# Fitting a minibinder to a putative pre-16S rRNA nuclease

A proline sits in a strand of the putative pre-16S rRNA nuclease from Lactococcus lactis subsp. cremoris, and hydrophobic side chains from a 63-residue minibinder gather around its ring. The structures and binding effects described here are computed, and would need experiments to confirm them.

Target sequence: MFARILGLDVGTKTVGVSVSDLLGMTAQPVETIKIDSEAGELGFDRLAVLIKEYKPEKVVLGLPKHMNGDEGIRAEASRDYGTKLANEFSLEVAYQDERLTTAQAEKVLIDGGVRRKDRKKSIDKLAAVLILQNYLDAHALKL

Starting binder: DKIEYYRYLLELRSESEKENKEIFAKLAGLAKIFGVIYKRNVRKYEKFYKKVKRLLEKELAKQ

Here is the predicted structure of the unmutated complex.
Amino acid sequence: MFARILGLDVGTKTVGVSVSDLLGMTAQPVETIKIDSEAGELGFDRLAVLIKEYKPEKVVLGLPKHMNGDEGIRAEASRDYGTKLANEFSLEVAYQDERLTTAQAEKVLIDGGVRRKDRKKSIDKLAAVLILQNYLDAHALKL
Amino acid sequence: DKIEYYRYLLELRSESEKENKEIFAKLAGLAKIFGVIYKRNVRKYEKFYKKVKRLLEKELAKQ
Repeated sequence: MFARILGLDVGTKTVGVSVSDLLGMTAQPVETIKIDSEAGELGFDRLAVLIKEYKPEKVVLGLPKHMNGDEGIRAEASRDYGTKLANEFSLEVAYQDERLTTAQAEKVLIDGGVRRKDRKKSIDKLAAVLILQNYLDAHALKL
Repeated sequence: DKIEYYRYLLELRSESEKENKEIFAKLAGLAKIFGVIYKRNVRKYEKFYKKVKRLLEKELAKQ
């Protein structure tokens, strides 16, 4: 069995969680953790349970850059969260550029026949899955 | 031992597809988008199966 990889979509009020399959090919939704980043409530108690269950070799965080590639306040918050997570759990943390995530999500939805009006709402439900899926596609198993 | 490795990959594919189906069965009533993801995952598993099966058959033919 290949080691699992967790994907995280870190917001101010939630952390979306995804996990890789046994081949490292597909990302699967796991849960959404309620947090309060302004209050310093990072959801690490719940993450500890998930880390014990899946025993991931690494965690992939989305990195919300500006479209010109510059990092802003949101990217700094994600990197701060990742640093704290790496220190707490002694896990490797990787960052996945979210700028391409919307384009990838739209391609999946178009290929599946999802209407344009439904796509934006659906993308918000998918963020952790798409972050991890983009990472897995770039690091796919080679035969 | 390439034969054992390819058989192991096919086992992992079968278990991964089973896990994927179970997860998305839970989500099917919540949002149409999870059906879209599942269909794309099935195609990924089918493509992987065909490639590994071809490699396995090639190695078995060397015996």

That proline is the target's P29. The binder lays two helices and their connecting loop across it and across a target loop running from D21 to T26. Each variant makes one change to the best design so far and is compared with it; the starting binder holds that place until a change is kept.

## Around the target's central loop and strand

The first variant, N41->Q, lengthens an amide side chain in the binder's second helix that rests against the target's T26. Computed binding goes down. The glutamine still meets T26 and adds a hydrogen bond to the target's A27 backbone, but the binder's E19 loses its salt bridge to R4 and its N20 loses a hydrogen bond to T26. The extra length may unsettle contacts elsewhere.

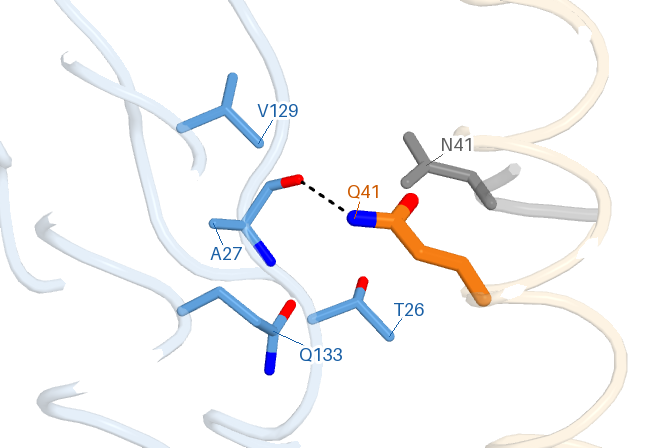
N41->Q near T26, A27, V129 and Q133, with the old side chain gray, the new one orange and target residues blue. The close-ups each come from a single predicted structure, whose polar contacts are dashed; some don't hold up in repeat predictions, and the text doesn't count them.

A31->I puts a branched side chain in the second helix, where alanine only grazes the target's K125. This variant is far less likely to bind, by the model. No reliable bound arrangement emerges, so there are no new contacts to inspect. Isoleucine may be too bulky here, or may disturb the binder's own fold.

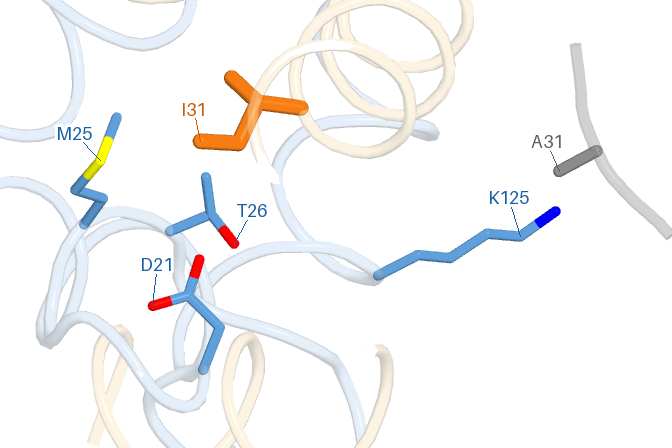
A31->I laid onto the earlier design's pose, with the target's D21, M25, T26 and K125.

In the first helix, I23->E swaps a hydrophobic side chain lying against the target's Q28 and P29 for an acid. Computed binding falls. Glutamate hardly reaches either residue, and new hydrogen bonds elsewhere do not compensate. A charged group is probably a poor cover for this partly nonpolar surface.

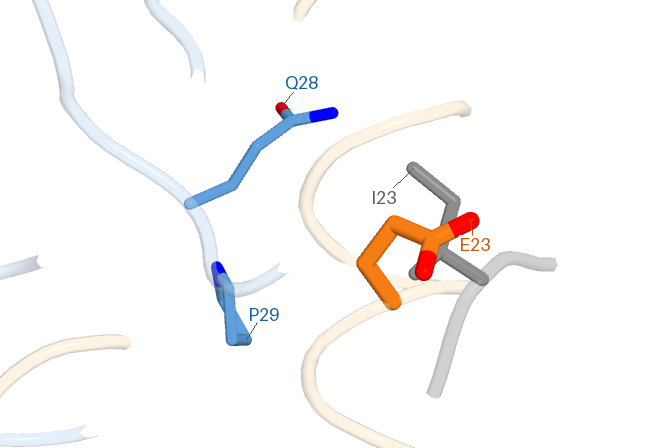
I23->E beside the target's Q28 and P29.

E15->S shortens and neutralizes a first-helix residue that leans on the target's L22. Computed binding drops sharply, and the model cannot place the binder with confidence. That modest contact hardly explains so large an effect; the lost charge or a less stable helix could contribute.

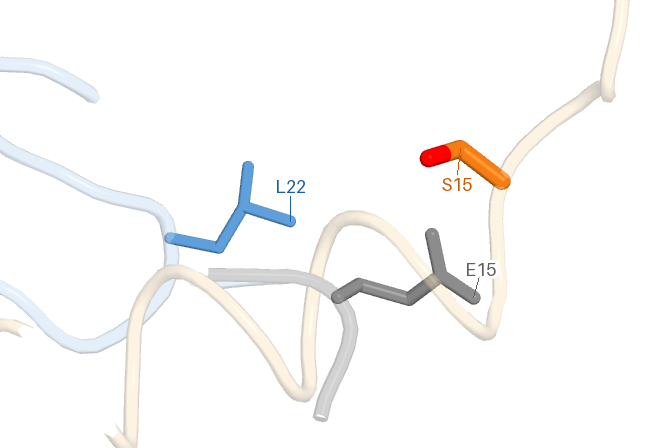
E15->S laid onto the earlier design's pose, next to the target's L22.

## The ends of the site and the proline between them

Late in the binder's second helix, L55 touches L143, the target's last residue. With L55->D, the design is much less likely to bind, by the model. Aspartate makes no lasting contact with the target, and the binder's F48 also loses touch with L141. The leucine probably helps hold together a hydrophobic cluster that a short, charged side chain cannot join.

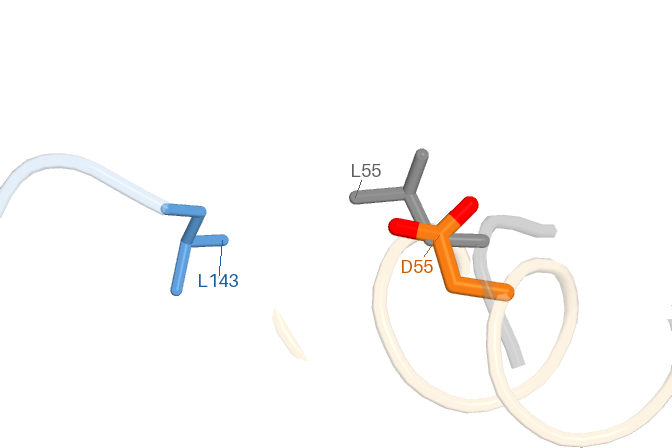
L55->D near the target's L143.

F34->Y adds a hydroxyl to a second-helix ring that sits against the target's P29 and L126. Computed binding is essentially unchanged, and phenylalanine stays. Tyrosine keeps the P29 contact while giving up L126. Aromatic faces pair well with proline rings, which may be why the change is tolerated.

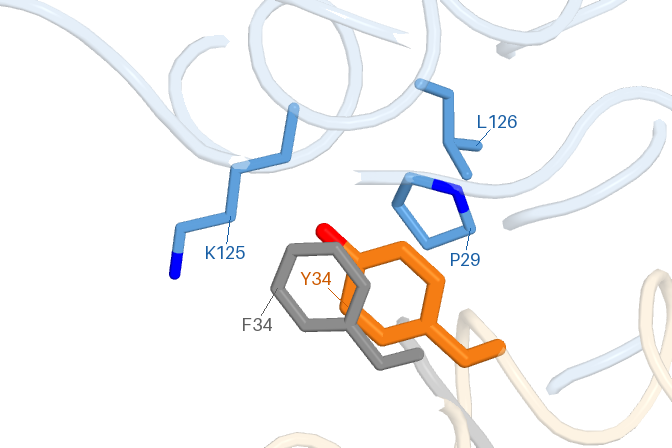
F34->Y with the target's P29, K125 and L126.

At the other end of the site, the binder's L12 nestles among the target's M1, F2 and L23. L12->R sends computed binding far down, leaving no dependable model of the complex. These neighbors all have nonpolar side chains, so arginine's charge would probably lose contact with water without finding a partner.

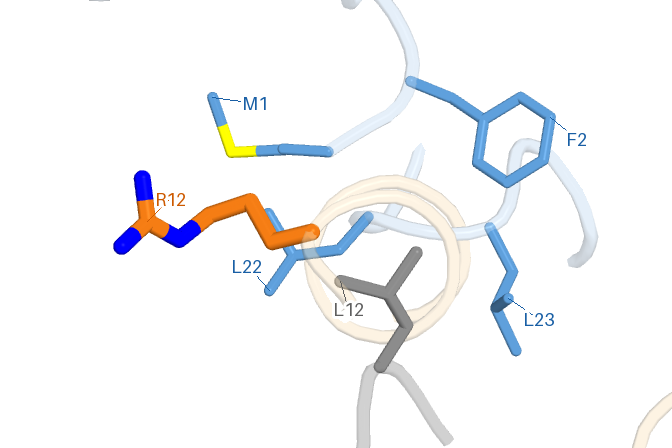
L12->R laid onto the earlier design's pose, among the target's M1, F2, L22 and L23.

## Along the binder's second helix

The binder's Y45 lies against the target's D21 and T26 and hydrogen bonds to both. Y45->N replaces its ring with a small amide. By the model, the variant is about as likely to bind as before, and it is not kept. Asparagine only brushes the target's L23 and M25, while the binder's S16 shifts toward L22 and L23 and its E19 bonds to Q28. Those adjustments may offset the loss.

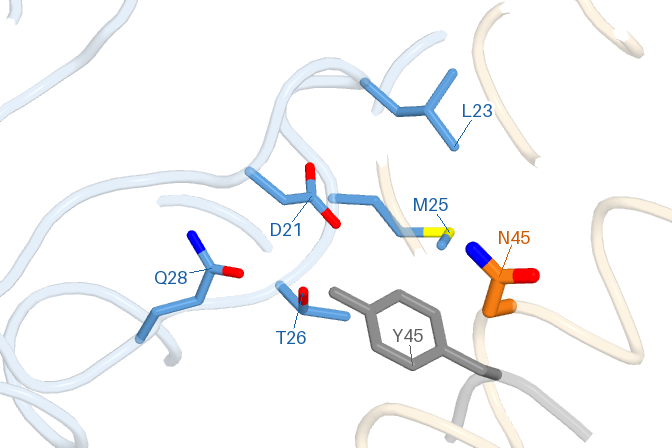
Y45->N with the target's D21, L23, M25, T26 and Q28.

K51->D reverses the charge of a binder residue that rests on the target's L143. Computed binding holds steady, so the change is set aside. Aspartate scarcely reaches L143, suggesting that neither this contact nor the positive charge contributes much.

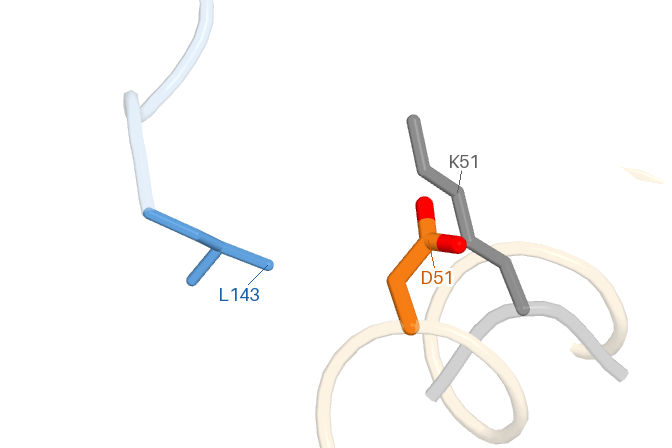
K51->D beside the target's L143.

The binder's K44 forms a salt bridge with the target's D137, and K44->R offers a different positive group. There is no clear movement in computed binding, and lysine remains. Arginine preserves the bridge and also touches the target's T26 and Q133. Either basic side chain appears adequate, with the added contacts bringing no evident benefit.

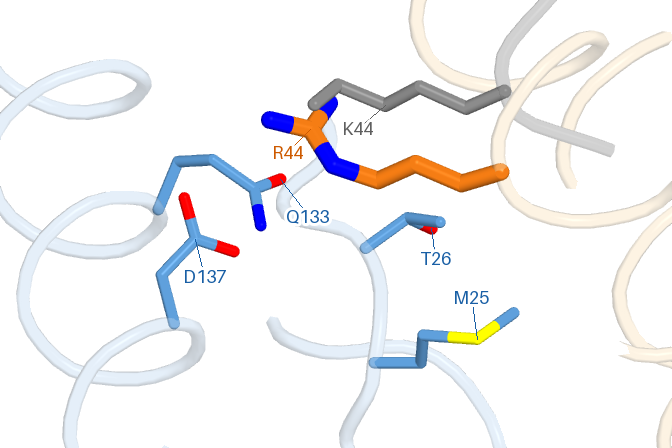
K44->R with the target's M25, T26, Q133 and D137.

## Contacts flanking the target's central loop

E19->N removes the first-helix acid that pairs with the target's R4. The variant is less likely to bind, by the model. Shorter and uncharged, asparagine cannot make the salt bridge and only skims the target's L22 and Q28. Losing the charge pair is the likely cost. The binder's N20 also loses its bond to T26, but that happens in variants with unchanged computed binding too.

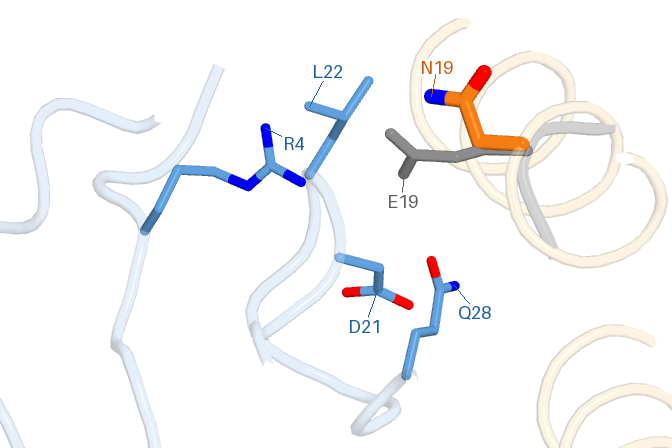
E19->N with the target's R4, D21, L22 and Q28.

From the second helix, the binder's F48 spans the target's L23, M25, L141 and L143. F48->V lowers computed binding steeply. Valine retains only M25, and the binder's L55 comes away from L143. Although still hydrophobic, valine seems too small to connect the target's central loop with its tail.

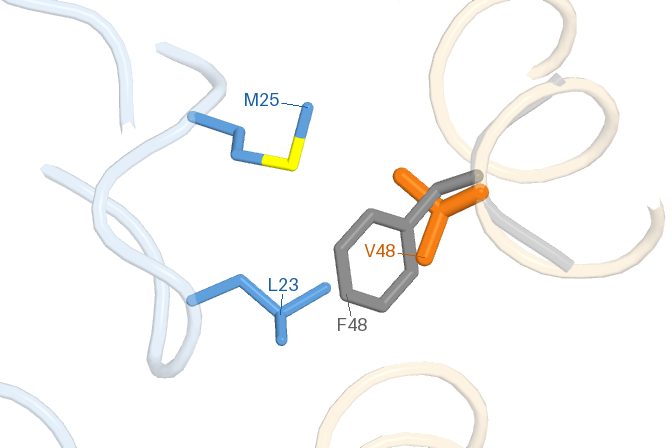
F48->V with the target's L23 and M25, the old binder laid onto the new pose.

## The target's proline and its neighbors

F34->L trades the binder's aromatic ring, which touches the target's P29 and L126, for a branched aliphatic group. By the model, binding becomes far less likely. Leucine has only a faint contact with P29 and misses L126. Since tyrosine also gives up L126 at no clear cost, the weakened contact with the proline is the better explanation.

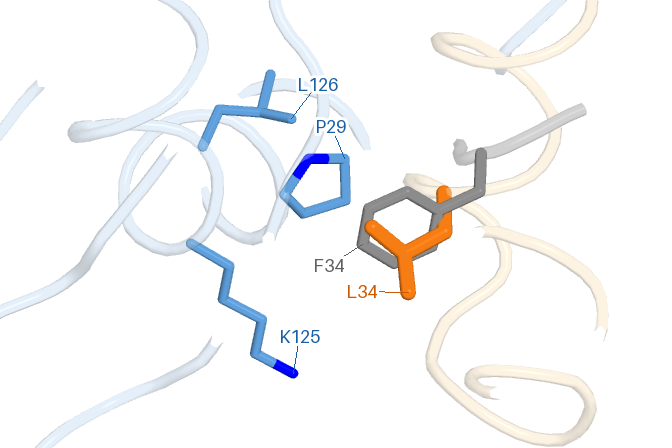
F34->L with the target's P29, K125 and L126.

F34->M offers the same P29 and L126 surface a long, flexible side chain. Computed binding goes down by a wide margin. Methionine merely grazes the target's P29 and K125. Taken together, the variants at this position suggest that it needs a flat aromatic face, and that hydrophobicity alone is insufficient.

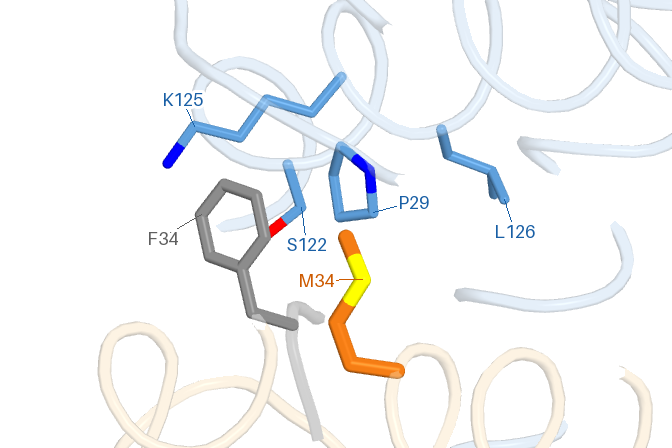
F34->M with the target's P29, S122, K125 and L126.

N41->V makes the binder residue beside the target's T26 nonpolar and branched. The result is less likely to bind, by the model. Valine still touches T26, but the binder's Y45 loses its hydrogen bond to that residue and its close fit against D21. With glutamine also unfavorable, both the length and the polarity of asparagine may matter here.

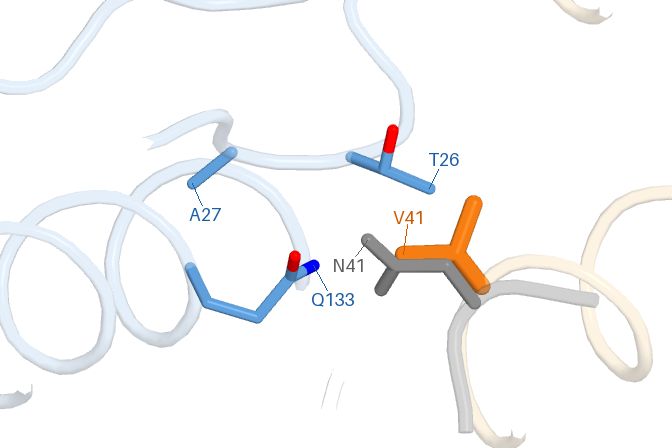
N41->V with the target's T26, A27 and Q133.

I23->M gives the binder an unbranched hydrophobic side chain where isoleucine meets the target's Q28 and P29. Computed binding goes up, and this variant becomes the best design so far. Methionine keeps Q28, leaves P29 and extends to the target's V19 and Y54. The binder's E19 and N20 also gain hydrogen bonds to Q28, with N20 using both its side chain and backbone. Nonpolar reach, which glutamate lacks at its tip, probably lets the helix settle more closely against the strand.

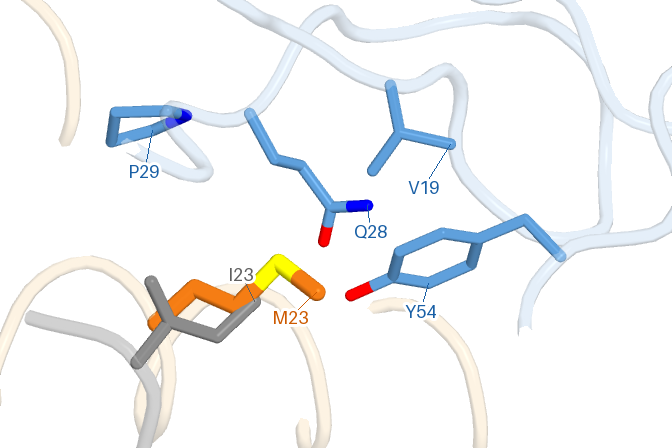
I23->M with the target's V19, Q28, P29 and Y54.

With methionine in place, L27->H changes a residue in the binder's connecting loop that rests on the target's P29. The variant is more likely to bind, by the model, and is carried forward as the best design so far. Histidine keeps P29, adds contact with the target's V30 and hydrogen bonds to the V30 backbone. The binder's S16 gains a bond to D21, although its M23 loses Y54 and its I37 loses V129. Histidine probably suits this spot because its ring can cover the proline while a nitrogen satisfies an exposed backbone group of the strand.

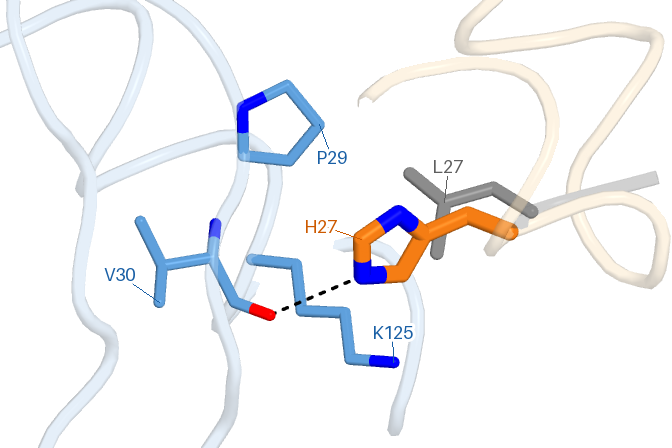
L27->H with the target's P29, V30 and K125.

## The rim of the interface

In the design carrying M23 and H27, K51->E puts an acid where the binder's lysine touches the target's L143. Computed binding stays about level, and the change is not adopted. Glutamate maintains the contact, and the binder's V52 now meets L143 too. As with aspartate, the position seems indifferent to charge.

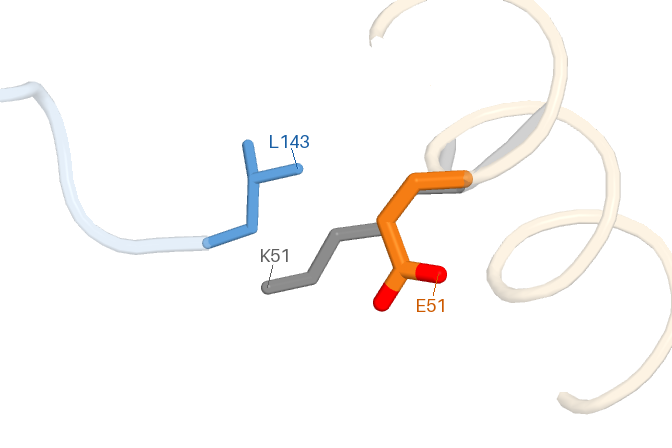
K51->E beside the target's L143.

E15->D shortens a binder acid that, in the best design so far, only brushes the target's L22. The design is no more or less likely to bind, by the model, so glutamate stays. Aspartate makes the same faint contact. Set beside the serine variant, this hints that charge matters more than length, although the two are tested in different designs and no salt bridge to the target explains it.

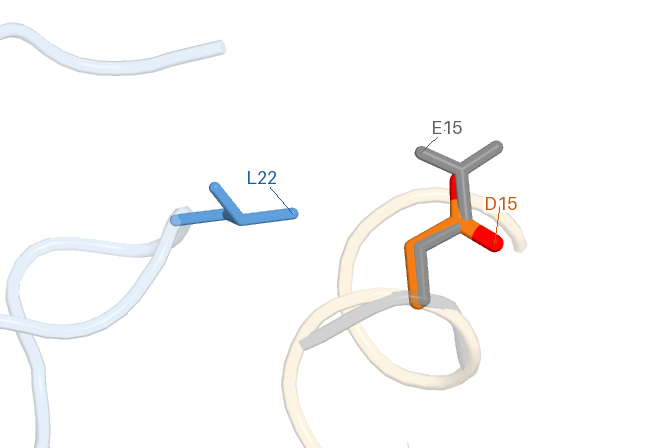
E15->D beside the target's L22.

## What this target wants from a binder

The best design overall combines I23->M and L27->H. It is far more likely to bind than the starting binder, by the model, and its interface is predicted with confidence.

Final binder: DKIEYYRYLLELRSESEKENKEMFAKHAGLAKIFGVIYKRNVRKYEKFYKKVKRLLEKELAKQ

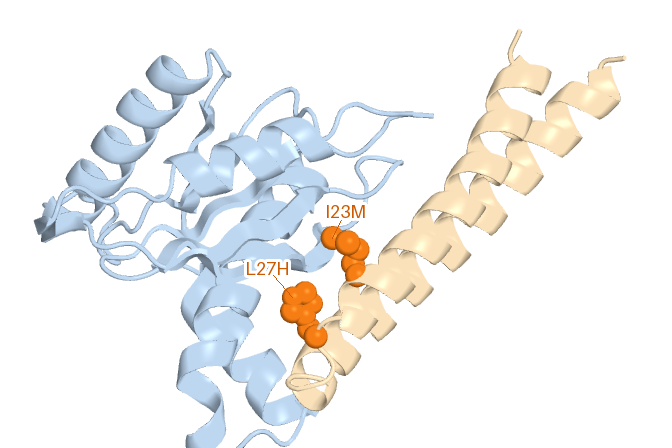
The final complex, with the target pale blue, the binder pale orange and the side chains that differ from the start as orange spheres.

The predictions favor hydrophobic anchors at both ends of the site. The binder's L12 covers the target's M1, F2 and L23, while its F48 and L55 join the target's central loop and tail. Charges at binder positions 12 or 55, or a small side chain at 48, are best avoided.

In the middle, the predictions favor phenylalanine or tyrosine at binder position 34 against the target's P29, methionine at 23 reaching toward the target's V19, and histidine at 27 bonding to the target's V30 backbone. They disfavor leucine or methionine at 34, glutamate at 23 and the bulk of isoleucine in place of alanine at 31.

Among the binder's polar residues, the predictions favor keeping E19 opposite the target's R4, asparagine at 41 beside T26 and, more tentatively, an acid at 15. Lysine and arginine serve equally at 44, opposite the target's D137, while positions 45 and 51 accept the changes tried with little effect on computed binding.